The target is a transposase, or possibly one domain of it, and the binder is an antibody Fv. The site spans a set of strands, with the helices and loops beside them, and mixes hydrophobic and charged side chains.

Target: MTKLLTDDQREQLLANGRESTENPHFDPQPVVKLFTPDAGATWLLSELDSDETAFGLCDLGQGFPELGYVSLAELEGLRGKWGLPIERDLYFRADKPISAYAREARMAGRIVA

Starting design: VH: QVQLQESGPGLVKPSETLSLTCTVSGSKQNRHAVHWVRQPPGKGLEGLGVIFFDGFTYYNSALMSRVTISKDNSKSQVSLKMSSLTAADTAVYYCARLGALLHSDVWGQGTTVTVSS VL: DIQMTQSPSSLSASLGDRVTISCSASQGFDFSLNWYQQKPDGTVKLLIYYNTRLKSGVPSRFSGSGSGTDYTLTISSLQPEDIATYYCQQNYGNQVTFGGGTKLEIK

Here is the predicted structure of the unmutated complex.
């Protein structure tokens, strides 16, 4: 089974989730980019909690990117029009905090990554 | 663990302004969108508008001249104001969170508002 | 604005029946069609998201299908606790639009 997250990414996401609980000003870089190969959706995830709920920036391809929560189970179950699962972008490297990605996405109408 | 709860007056007079509050617990509202939905007696659900993580808003075009949605992140509150009330605005009012799939994954229990003299 | 047409507006069926509810959108979008259940006490819960995916804890007798502009909610074997009003709902970016609802009753 292809994992949505590497072990290192999962550990970083969980560490970010713990820090976010303790520090209200914590603004991490996204750890992983996920996308639908057969649809128009993209996610940049920065945090994960102990209940397997992720936090990040979502773009469903409709011009209105938004921050929000989604469980890993919800993401693992998504299929596009050809039945393909979500994929991990192996070339993604964050260069700014998730808040900066979110502001940029608001202005552009899409995630720029 | 995330909970939303609506509060406000149950009875309001015509021509007045409705003010409702949605209190968000278990999550910070600068990290997701919240929308308001109402249901007149015996009728279906009607979306009123959305407030996004950054405070940007979008309103139902039929109601946009009378509706304002705002938030106070320090109090974990999202507010709905609706001016120029009529009896047609009598409804149960709900707030709901939008998840990262733009699905309303957490709903408040609703608060009943009656517009009557 | 997107318009959602839901049919039938009410439905009476026997326990164990297969129940089908239809939803038609004025424009089709791949990811934004959801189904909600509103119990008689007014409680609203998400049943199906992303056209076909069951929310955690929703019984497997519920299923969603369809694409483009035409969508269906199916209950394969009606149970007493399924008495409710069902709504389809679509987001077009920043707009949240519901169908007119289908009130389901037991004969």
């Amino acid at each position: 089974m292809t994992k949505l997250l590497t072990d290192d990414q999962r550990e970083q996401l969980l560490a970010n989730g713990r820090e976010s609980t303790e520090n209200p000003h914590f603004d991490p870089q996204p750890v992983v980019k996920l996308f639908t190969p057969d649809a128009g959706a993209t996610w940049l995830l920065s945090e994960l909690d102990s209940d397997e709920t992720a936090f990040g920036l979502c773009d469903l391809g409709q011009g209105f990117p938004e921050l929000g929560y989604v469980s890993l189970a919800e993401l693992e179950g998504l299929r596009g029009k050809w039945g393909l699962p979500i994929e991990r972008d192996l070339y993604f490297r964050a260069d700014k905090p998730i808040s900066a990605y979110a502001r940029e996405a608001r202005m552009a109408g899409r995630i720029v990554a | 663990q995330v909970q939303l709860q609506e509060s406000g007056p149950g009875l309001v007079k015509p021509s007045e302004t409705l003010s409702l509050t949605c209190t968000v617990s278990g999550s910070k509202q600068n990290r997701h969108a919240v929308h308001w939905v109402r249901q007149p007696p015996g009728k279906g659900l009607e979306g009123l508008g959305v407030i996004f993580f950054d405070g940007f808003t979008y309103y139902n075009s039929a109601l946009m001249s009378r509706v304002t949605i705002s938030k106070d992140n320090s109090k974990s509150q999202v507010s709905l104001k609706m001016s120029s009330l009529t009896a047609a605005d009598t409804a149960v009012y709900y707030c709901a969170r939008l998840g990262a799939l733009l699905h309303s994954d957490v709903w408040g229990q609703g608060t009943t508002v009656t517009v009557s003299s | 604005d997107i318009q959602m047409t839901q049919s039938p507006s009410s439905l009476s069926a026997s326990l164990g029946d297969r129940v089908t509810i239809s939803c038609s959108a004025s424009q089709g979008f791949d990811f934004s069609l959801n189904w909600y259940q509103q119990k008689p006490d007014g409680t609203v819960k998400l049943l199906i998201y992303y056209n076909t995916r069951l929310k955690s804890g929703v019984p497997s007798r519920f299923s969603g299908s369809g694409s483009g502009t035409d969508y269906t909610l199916t209950i394969s074997s009606l149970q007493p606790e399924d008495i409710a009003t069902y709504y389809c709902q679509q987001n077009y970016g920043n707009q949240v639009t519901f169908g007119g609802g289908t009130k389901l009753e037991i004969k």

Numbering runs sequentially along each chain. Antibody residues are marked heavy-chain or light-chain, and unmarked residues belong to the target. All structures and changes in binding are computed predictions, unconfirmed by experiment.

## Light-chain N94→A

Problem: Light-chain N94, in CDR-L3, rests against F64. Is N94→A likely to strengthen binding?

Solution: No, it is probably neutral. Alanine still meets F64, suggesting that this contact needs no amide. The starting design remains the current lead.

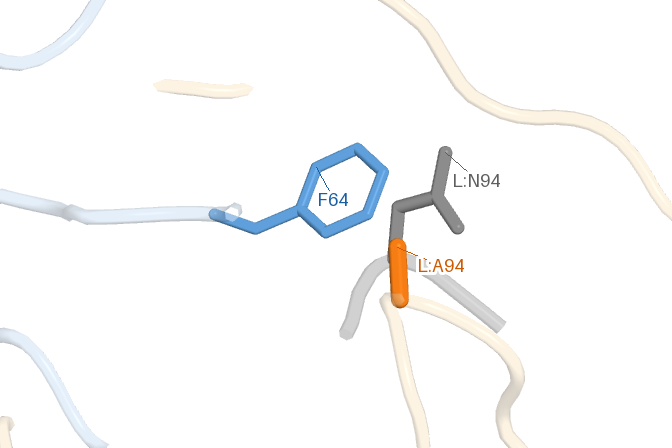
Light-chain N94→A beside F64, with the old side chain gray, the new one orange and the target blue. In every panel, a dashed line is a polar contact in that particular model; the text goes by what most predictions agree on, which may be fewer bonds.

## Light-chain G93→T

Problem: The backbone of light-chain G93 hydrogen-bonds to Q62. Does the G93→T mutant gain or lose predicted affinity?

Solution: Neither; predicted affinity is conserved. Threonine loses that bond and only grazes F64, but light-chain S32 now bonds to Q62, perhaps compensating. The swap is not kept.

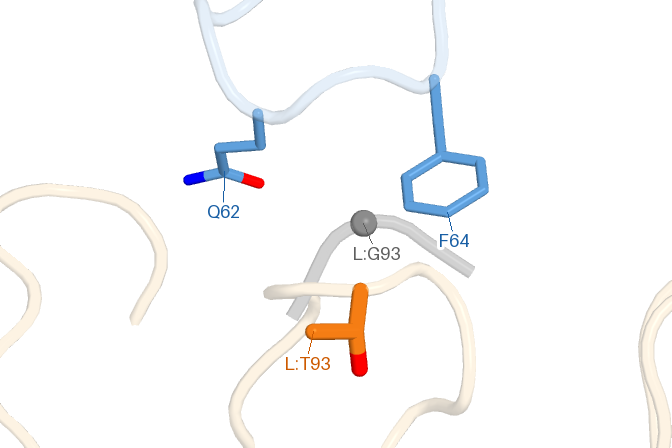
Light-chain G93→T near Q62 and F64.

## Heavy-chain 31, 52, 56 and 100

Problem: Heavy-chain R31 forms a salt bridge with E47, F52 contacts E66 and R106, F56 brushes R106, and A100 pairs backbones with Y69. Do heavy-chain R31→W, F52→R, F56→R and A100→R improve binding, or are they a liability?

Solution: They are a large predicted liability. The new arginines all pair with E66, but heavy-chain R56 sits near the like-charged R106, and the E47 bridge and Y69 backbone bond disappear. Crowding charge around one glutamate apparently cannot repay those losses.

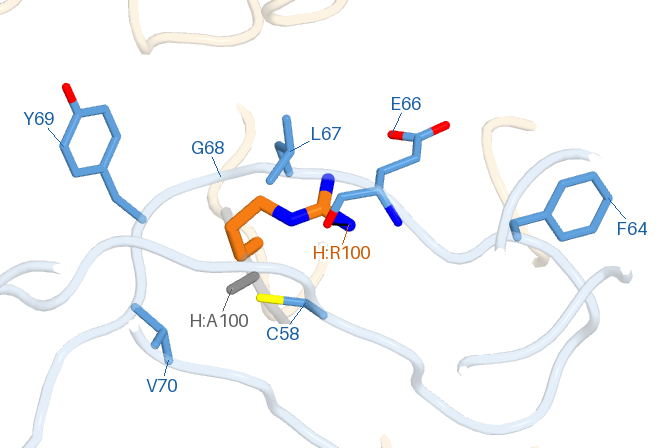
Heavy-chain A100→R among C58, E66, L67 and Y69.

## Heavy-chain 27, 30, 53 and 101

Problem: Heavy-chain S27 and N30 skim Y69 and L67 respectively, F53 contacts E66, L67 and A102, and L101 lies against W43, V70 and L78. If I introduce heavy-chain S27→R, N30→Q, F53→L and L101→T, does binding go down?

Solution: No, it is predicted to hold steady. The pose shifts, with heavy-chain L53 against F55 and L67, while the other new residues make little contact. Fresh bonds from heavy-chain K28 to G17 and S20 may offset the lost packing. The current lead stays.

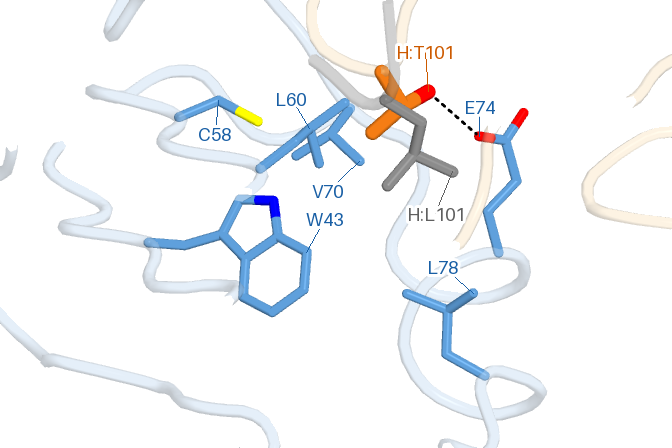
Heavy-chain L101→T near W43, V70 and L78.

## Heavy-chain 53, 54, 97 and 102

Problem: Heavy-chain F53 contacts E66, L67 and A102, D54 pairs with R106, R97 lies on Y69, and L102 meets L60. With heavy-chain F53→I, D54→H, R97→K and L102→D, does the mutant hold on as well as before?

Solution: No, its modelled hold is far weaker. The pose is different: heavy-chain H54 reaches E47, I53 makes only glancing contact, and K97 and D102 find no stable partner. Aspartate is a poor match for hydrophobic L60, though no single swap can be blamed.

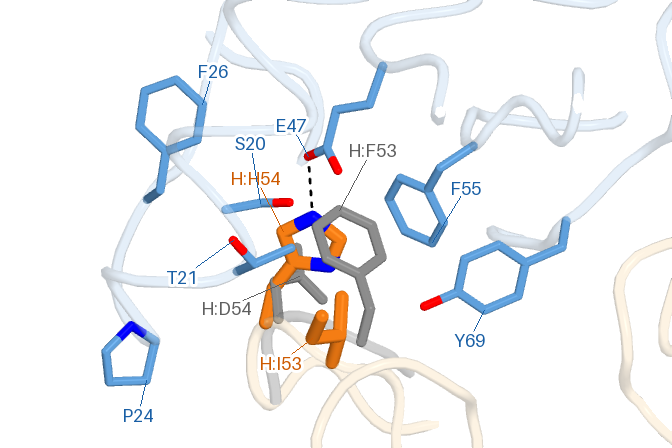
Heavy-chain F53→I and D54→H near E47, F55 and Y69, with the old binder laid onto the new pose.

## Heavy-chain Q29→R

Problem: Heavy-chain Q29, in CDR-H1, has no lasting contact with the target. Is Q29→R likely to strengthen binding?

Solution: Yes, likely. Arginine lies against P24 and hydrogen-bonds to S20 and the P24 backbone, while its own backbone bonds to Y69. Its length and hydrogen-bond donors seem to put an idle position to work. This mutant becomes the current lead.

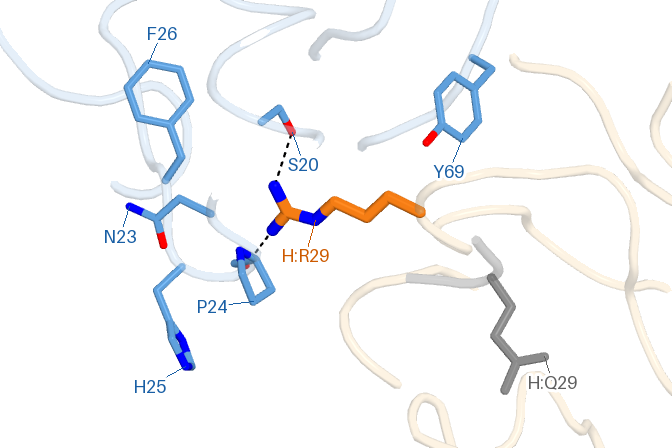
Heavy-chain Q29→R near S20, P24 and Y69, with the old binder laid onto the new pose.

## Heavy-chain 31, 99 and 101, light-chain 92

Problem: Heavy-chain R31 engages E47, F55 and Y69, G99 grazes Y69, and L101 contacts W43, V70 and L78; light-chain Y92 rests on Q62. With heavy-chain R31→Y, G99→S and L101→V plus light-chain Y92→H, is affinity gained or lost?

Solution: The mutant is predicted to lose affinity. Heavy-chain Y31 meets F55 and L67 without bridging to E47, V101 retains only V70, and R29 leaves S20 and P24. Light-chain H92 only brushes Q62. These losses probably add up.

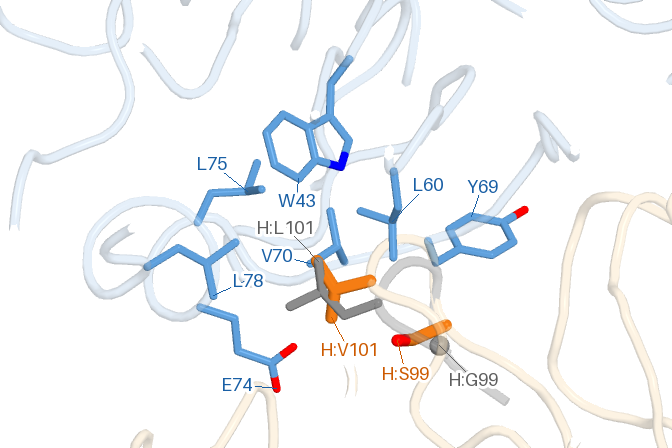
Heavy-chain L101→V and G99→S near W43, Y69, V70 and L78.

## Heavy-chain F52→L

Problem: Heavy-chain F52, in CDR-H2, lies against E66. Does F52→L improve binding, or is it a liability?

Solution: It is a large predicted liability. Leucine still meets E66, so the local contact does not explain the drop. Hydrogen bonds to Y69, Q62 and F64 vanish elsewhere, hinting that the ring helps seat both chains.

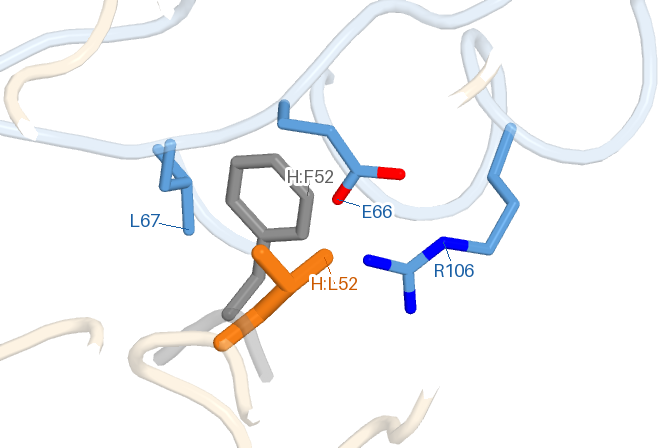
Heavy-chain F52→L near E66, L67 and R106.

## Heavy-chain 29, 31 and 101, light-chain 93

Problem: Heavy-chain R29 bonds to S20 and P24, R31 pairs with E47, and L101 contacts W43, V70 and L78; light-chain G93 bonds to Q62. If I introduce heavy-chain R29→N, R31→L and L101→I plus light-chain G93→V, does binding go down?

Solution: Yes, predicted binding drops sharply. Heavy-chain N29 and L31 retain only contact with Y69, I101 loses V70, and light-chain V93 trades Q62 for F64. Removing both arginines' polar contacts is a plausible cause, though untested separately.

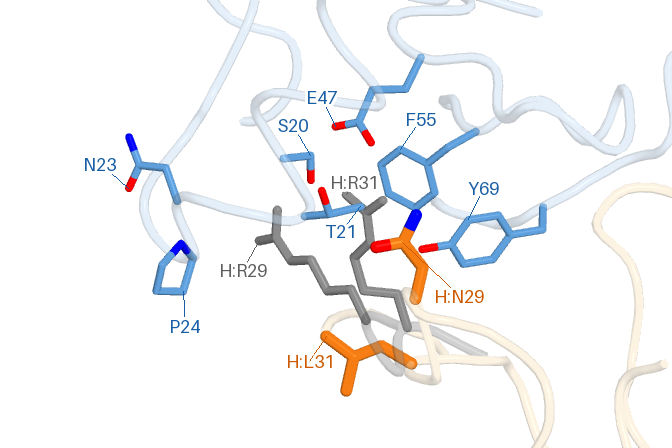
Heavy-chain R29→N and R31→L near S20, P24, E47 and Y69.

## Heavy-chain F56→N

Problem: Heavy-chain F56 leans on R106. Does the F56→N mutant hold the target as well as before?

Solution: Yes, about as well in the model. Asparagine stays against R106 and hydrogen-bonds to E66, perhaps balancing the loss of the salt bridge between heavy-chain D54 and R106. The swap is not kept.

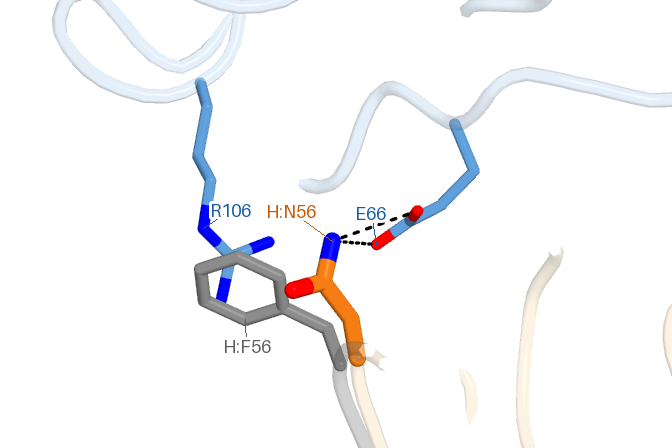
Heavy-chain F56→N beside E66 and R106.

## Heavy-chain R31→Y

Problem: Heavy-chain R31 pairs with E47, bonds to Y69 and lies against F55. Is R31→Y alone likely to strengthen binding?

Solution: No, it probably weakens it greatly. Tyrosine contacts F55 and L67 but cannot form the salt bridge, and heavy-chain R29 again leaves S20 and P24. Arginine seems to anchor the loop, as the tryptophan and leucine mutants also suggest. Why tyrosine costs less alongside other swaps is unclear.

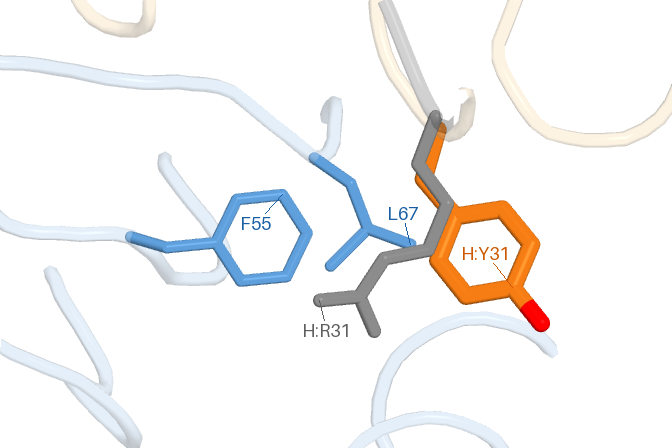
Heavy-chain R31→Y beside F55 and L67, with the old binder laid onto the new pose.

## Heavy-chain F52→Y

Problem: Heavy-chain F52 rests on E66. Does the F52→Y mutant gain or lose affinity?

Solution: It loses predicted affinity, though less than with leucine. Tyrosine keeps the E66 contact, but heavy-chain F53 leaves L67 and light-chain N94 loses its bond to the F64 backbone. The position may prefer a ring with no added hydroxyl.

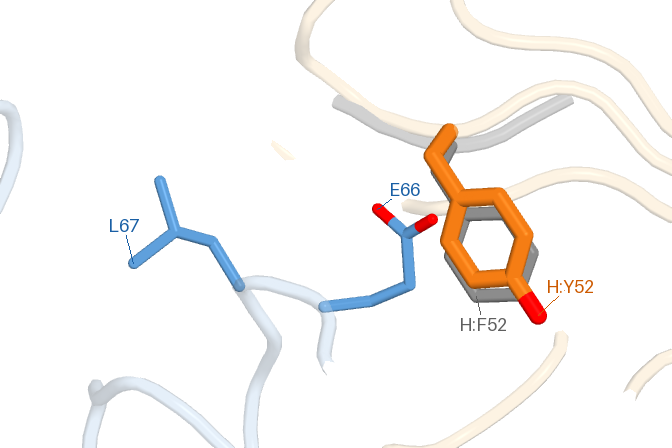
Heavy-chain F52→Y near E66 and L67.

## Heavy-chain 52 and 101, light-chain 31 and 50

Problem: Heavy-chain F52 meets E66, and L101 contacts W43, V70 and L78; light-chain F31 skims R79 and G80, and Y50 rests on L78. Do heavy-chain F52→L and L101→G plus light-chain F31→D and Y50→L help or hinder binding?

Solution: They are predicted to hinder it severely. The pose shifts, heavy-chain G101 and light-chain L50 leave L78 for L60, and light-chain D31 finds no steady partner. Heavy-chain F52→L is costly by itself, and the lost hydrophobic packing may contribute.

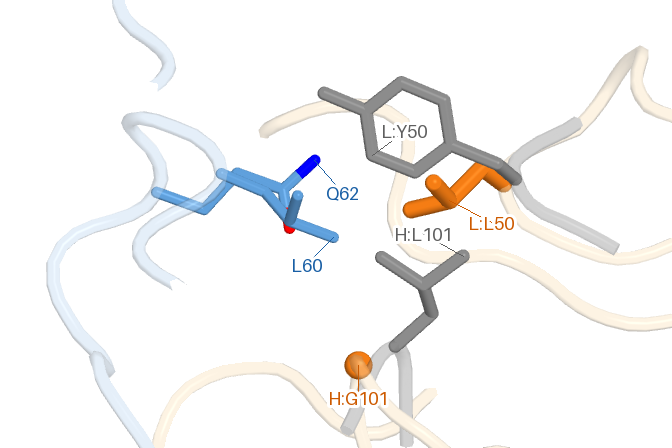
Heavy-chain L101→G and light-chain Y50→L near L60 and Q62, with the old binder laid onto the new pose.

## Heavy-chain D54→E

Problem: Heavy-chain D54 pairs with R106 but sits near the like-charged E66. If I introduce D54→E, does binding go down?

Solution: No, it is predicted to go up. Glutamate keeps both charge interactions and also reaches L67, so packing by its extra methylene may explain the gain. This mutant becomes the current lead.

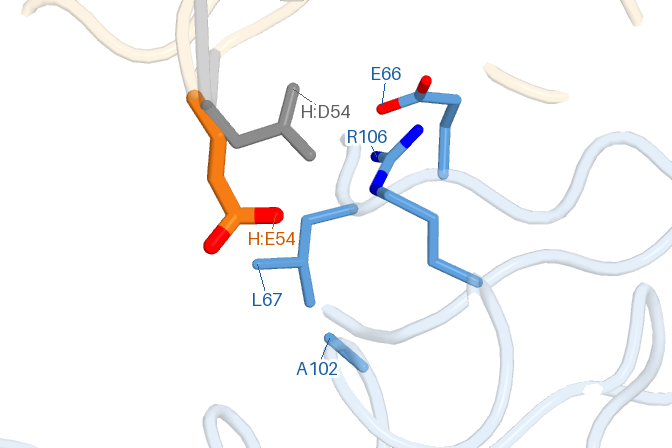
Heavy-chain D54→E among E66, L67 and R106.

## Heavy-chain 28, 100 and 103, light-chain 91

Problem: Heavy-chain K28 meets T21, A100 contacts C58 and V70 and pairs backbones with Y69, and H103 bonds to E74; light-chain N91 grazes Q62. With heavy-chain K28→R, A100→G and H103→Y plus light-chain N91→T, does the mutant hold on as well?

Solution: Yes, and even better in the model. Heavy-chain Y103 both bonds to E74 and lies against it, G100 gives up packing but keeps the backbone bond, and R29 gains a bond to the F26 backbone. The other swaps preserve their contacts. Credit belongs to the group, which is carried forward.

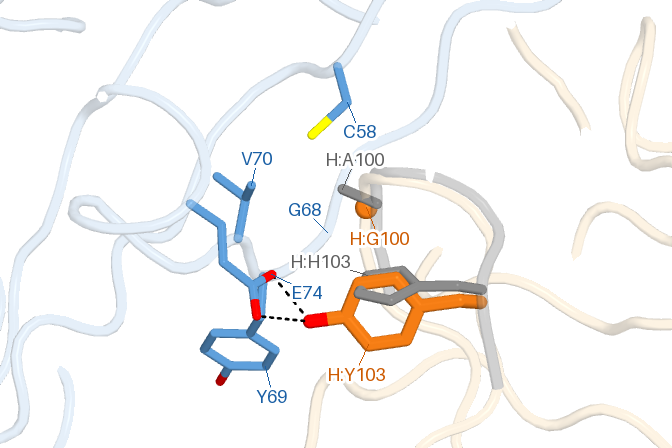
Heavy-chain A100→G and H103→Y near Y69, V70 and E74.

## The resulting design

This last mutant is the best overall, with a confidently modelled interface and far better predicted binding than the start. It carries heavy-chain K28→R, Q29→R, D54→E, A100→G and H103→Y, and light-chain N91→T.

Final design: VH: QVQLQESGPGLVKPSETLSLTCTVSGSRRNRHAVHWVRQPPGKGLEGLGVIFFEGFTYYNSALMSRVTISKDNSKSQVSLKMSSLTAADTAVYYCARLGGLLYSDVWGQGTTVTVSS VL: DIQMTQSPSSLSASLGDRVTISCSASQGFDFSLNWYQQKPDGTVKLLIYYNTRLKSGVPSRFSGSGSGTDYTLTISSLQPEDIATYYCQQTYGNQVTFGGGTKLEIK

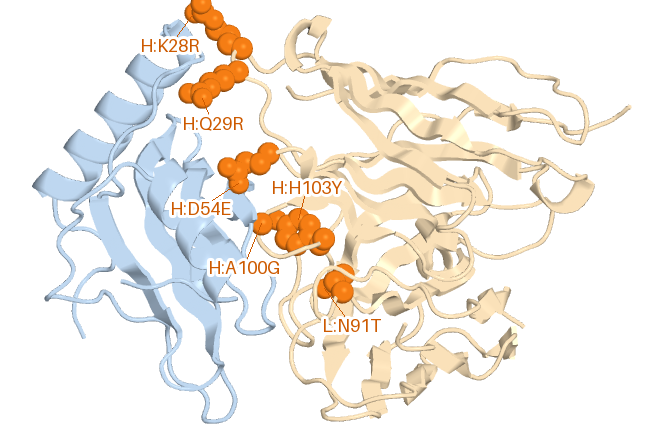
The final complex, with the target pale blue, the binder pale orange and side chains that differ from the start as orange spheres.

## What the target wants

The predictions favor arginine at heavy-chain 29, reaching S20 and P24, and at heavy-chain 31, pairing with E47. They favor phenylalanine at heavy-chain 52 against E66, and glutamate at heavy-chain 54 against L67, although its R106 salt bridge is absent from the final model.

In CDR-H3, the favored design has a small heavy-chain residue 100 that pairs backbones with Y69, leucines at heavy-chain 101 and 102 against W43, V70, L78 and L60, and tyrosine at heavy-chain 103 on E74. These preferences are less certain because they were tested only in groups. Light-chain 93 and 94 and heavy-chain 56 each tolerate a modest swap.

The predictions argue against replacing either of those arginines or the heavy-chain F52 ring. More tentatively, they discourage crowding arginines around E66 and R106 or placing an acid against L60.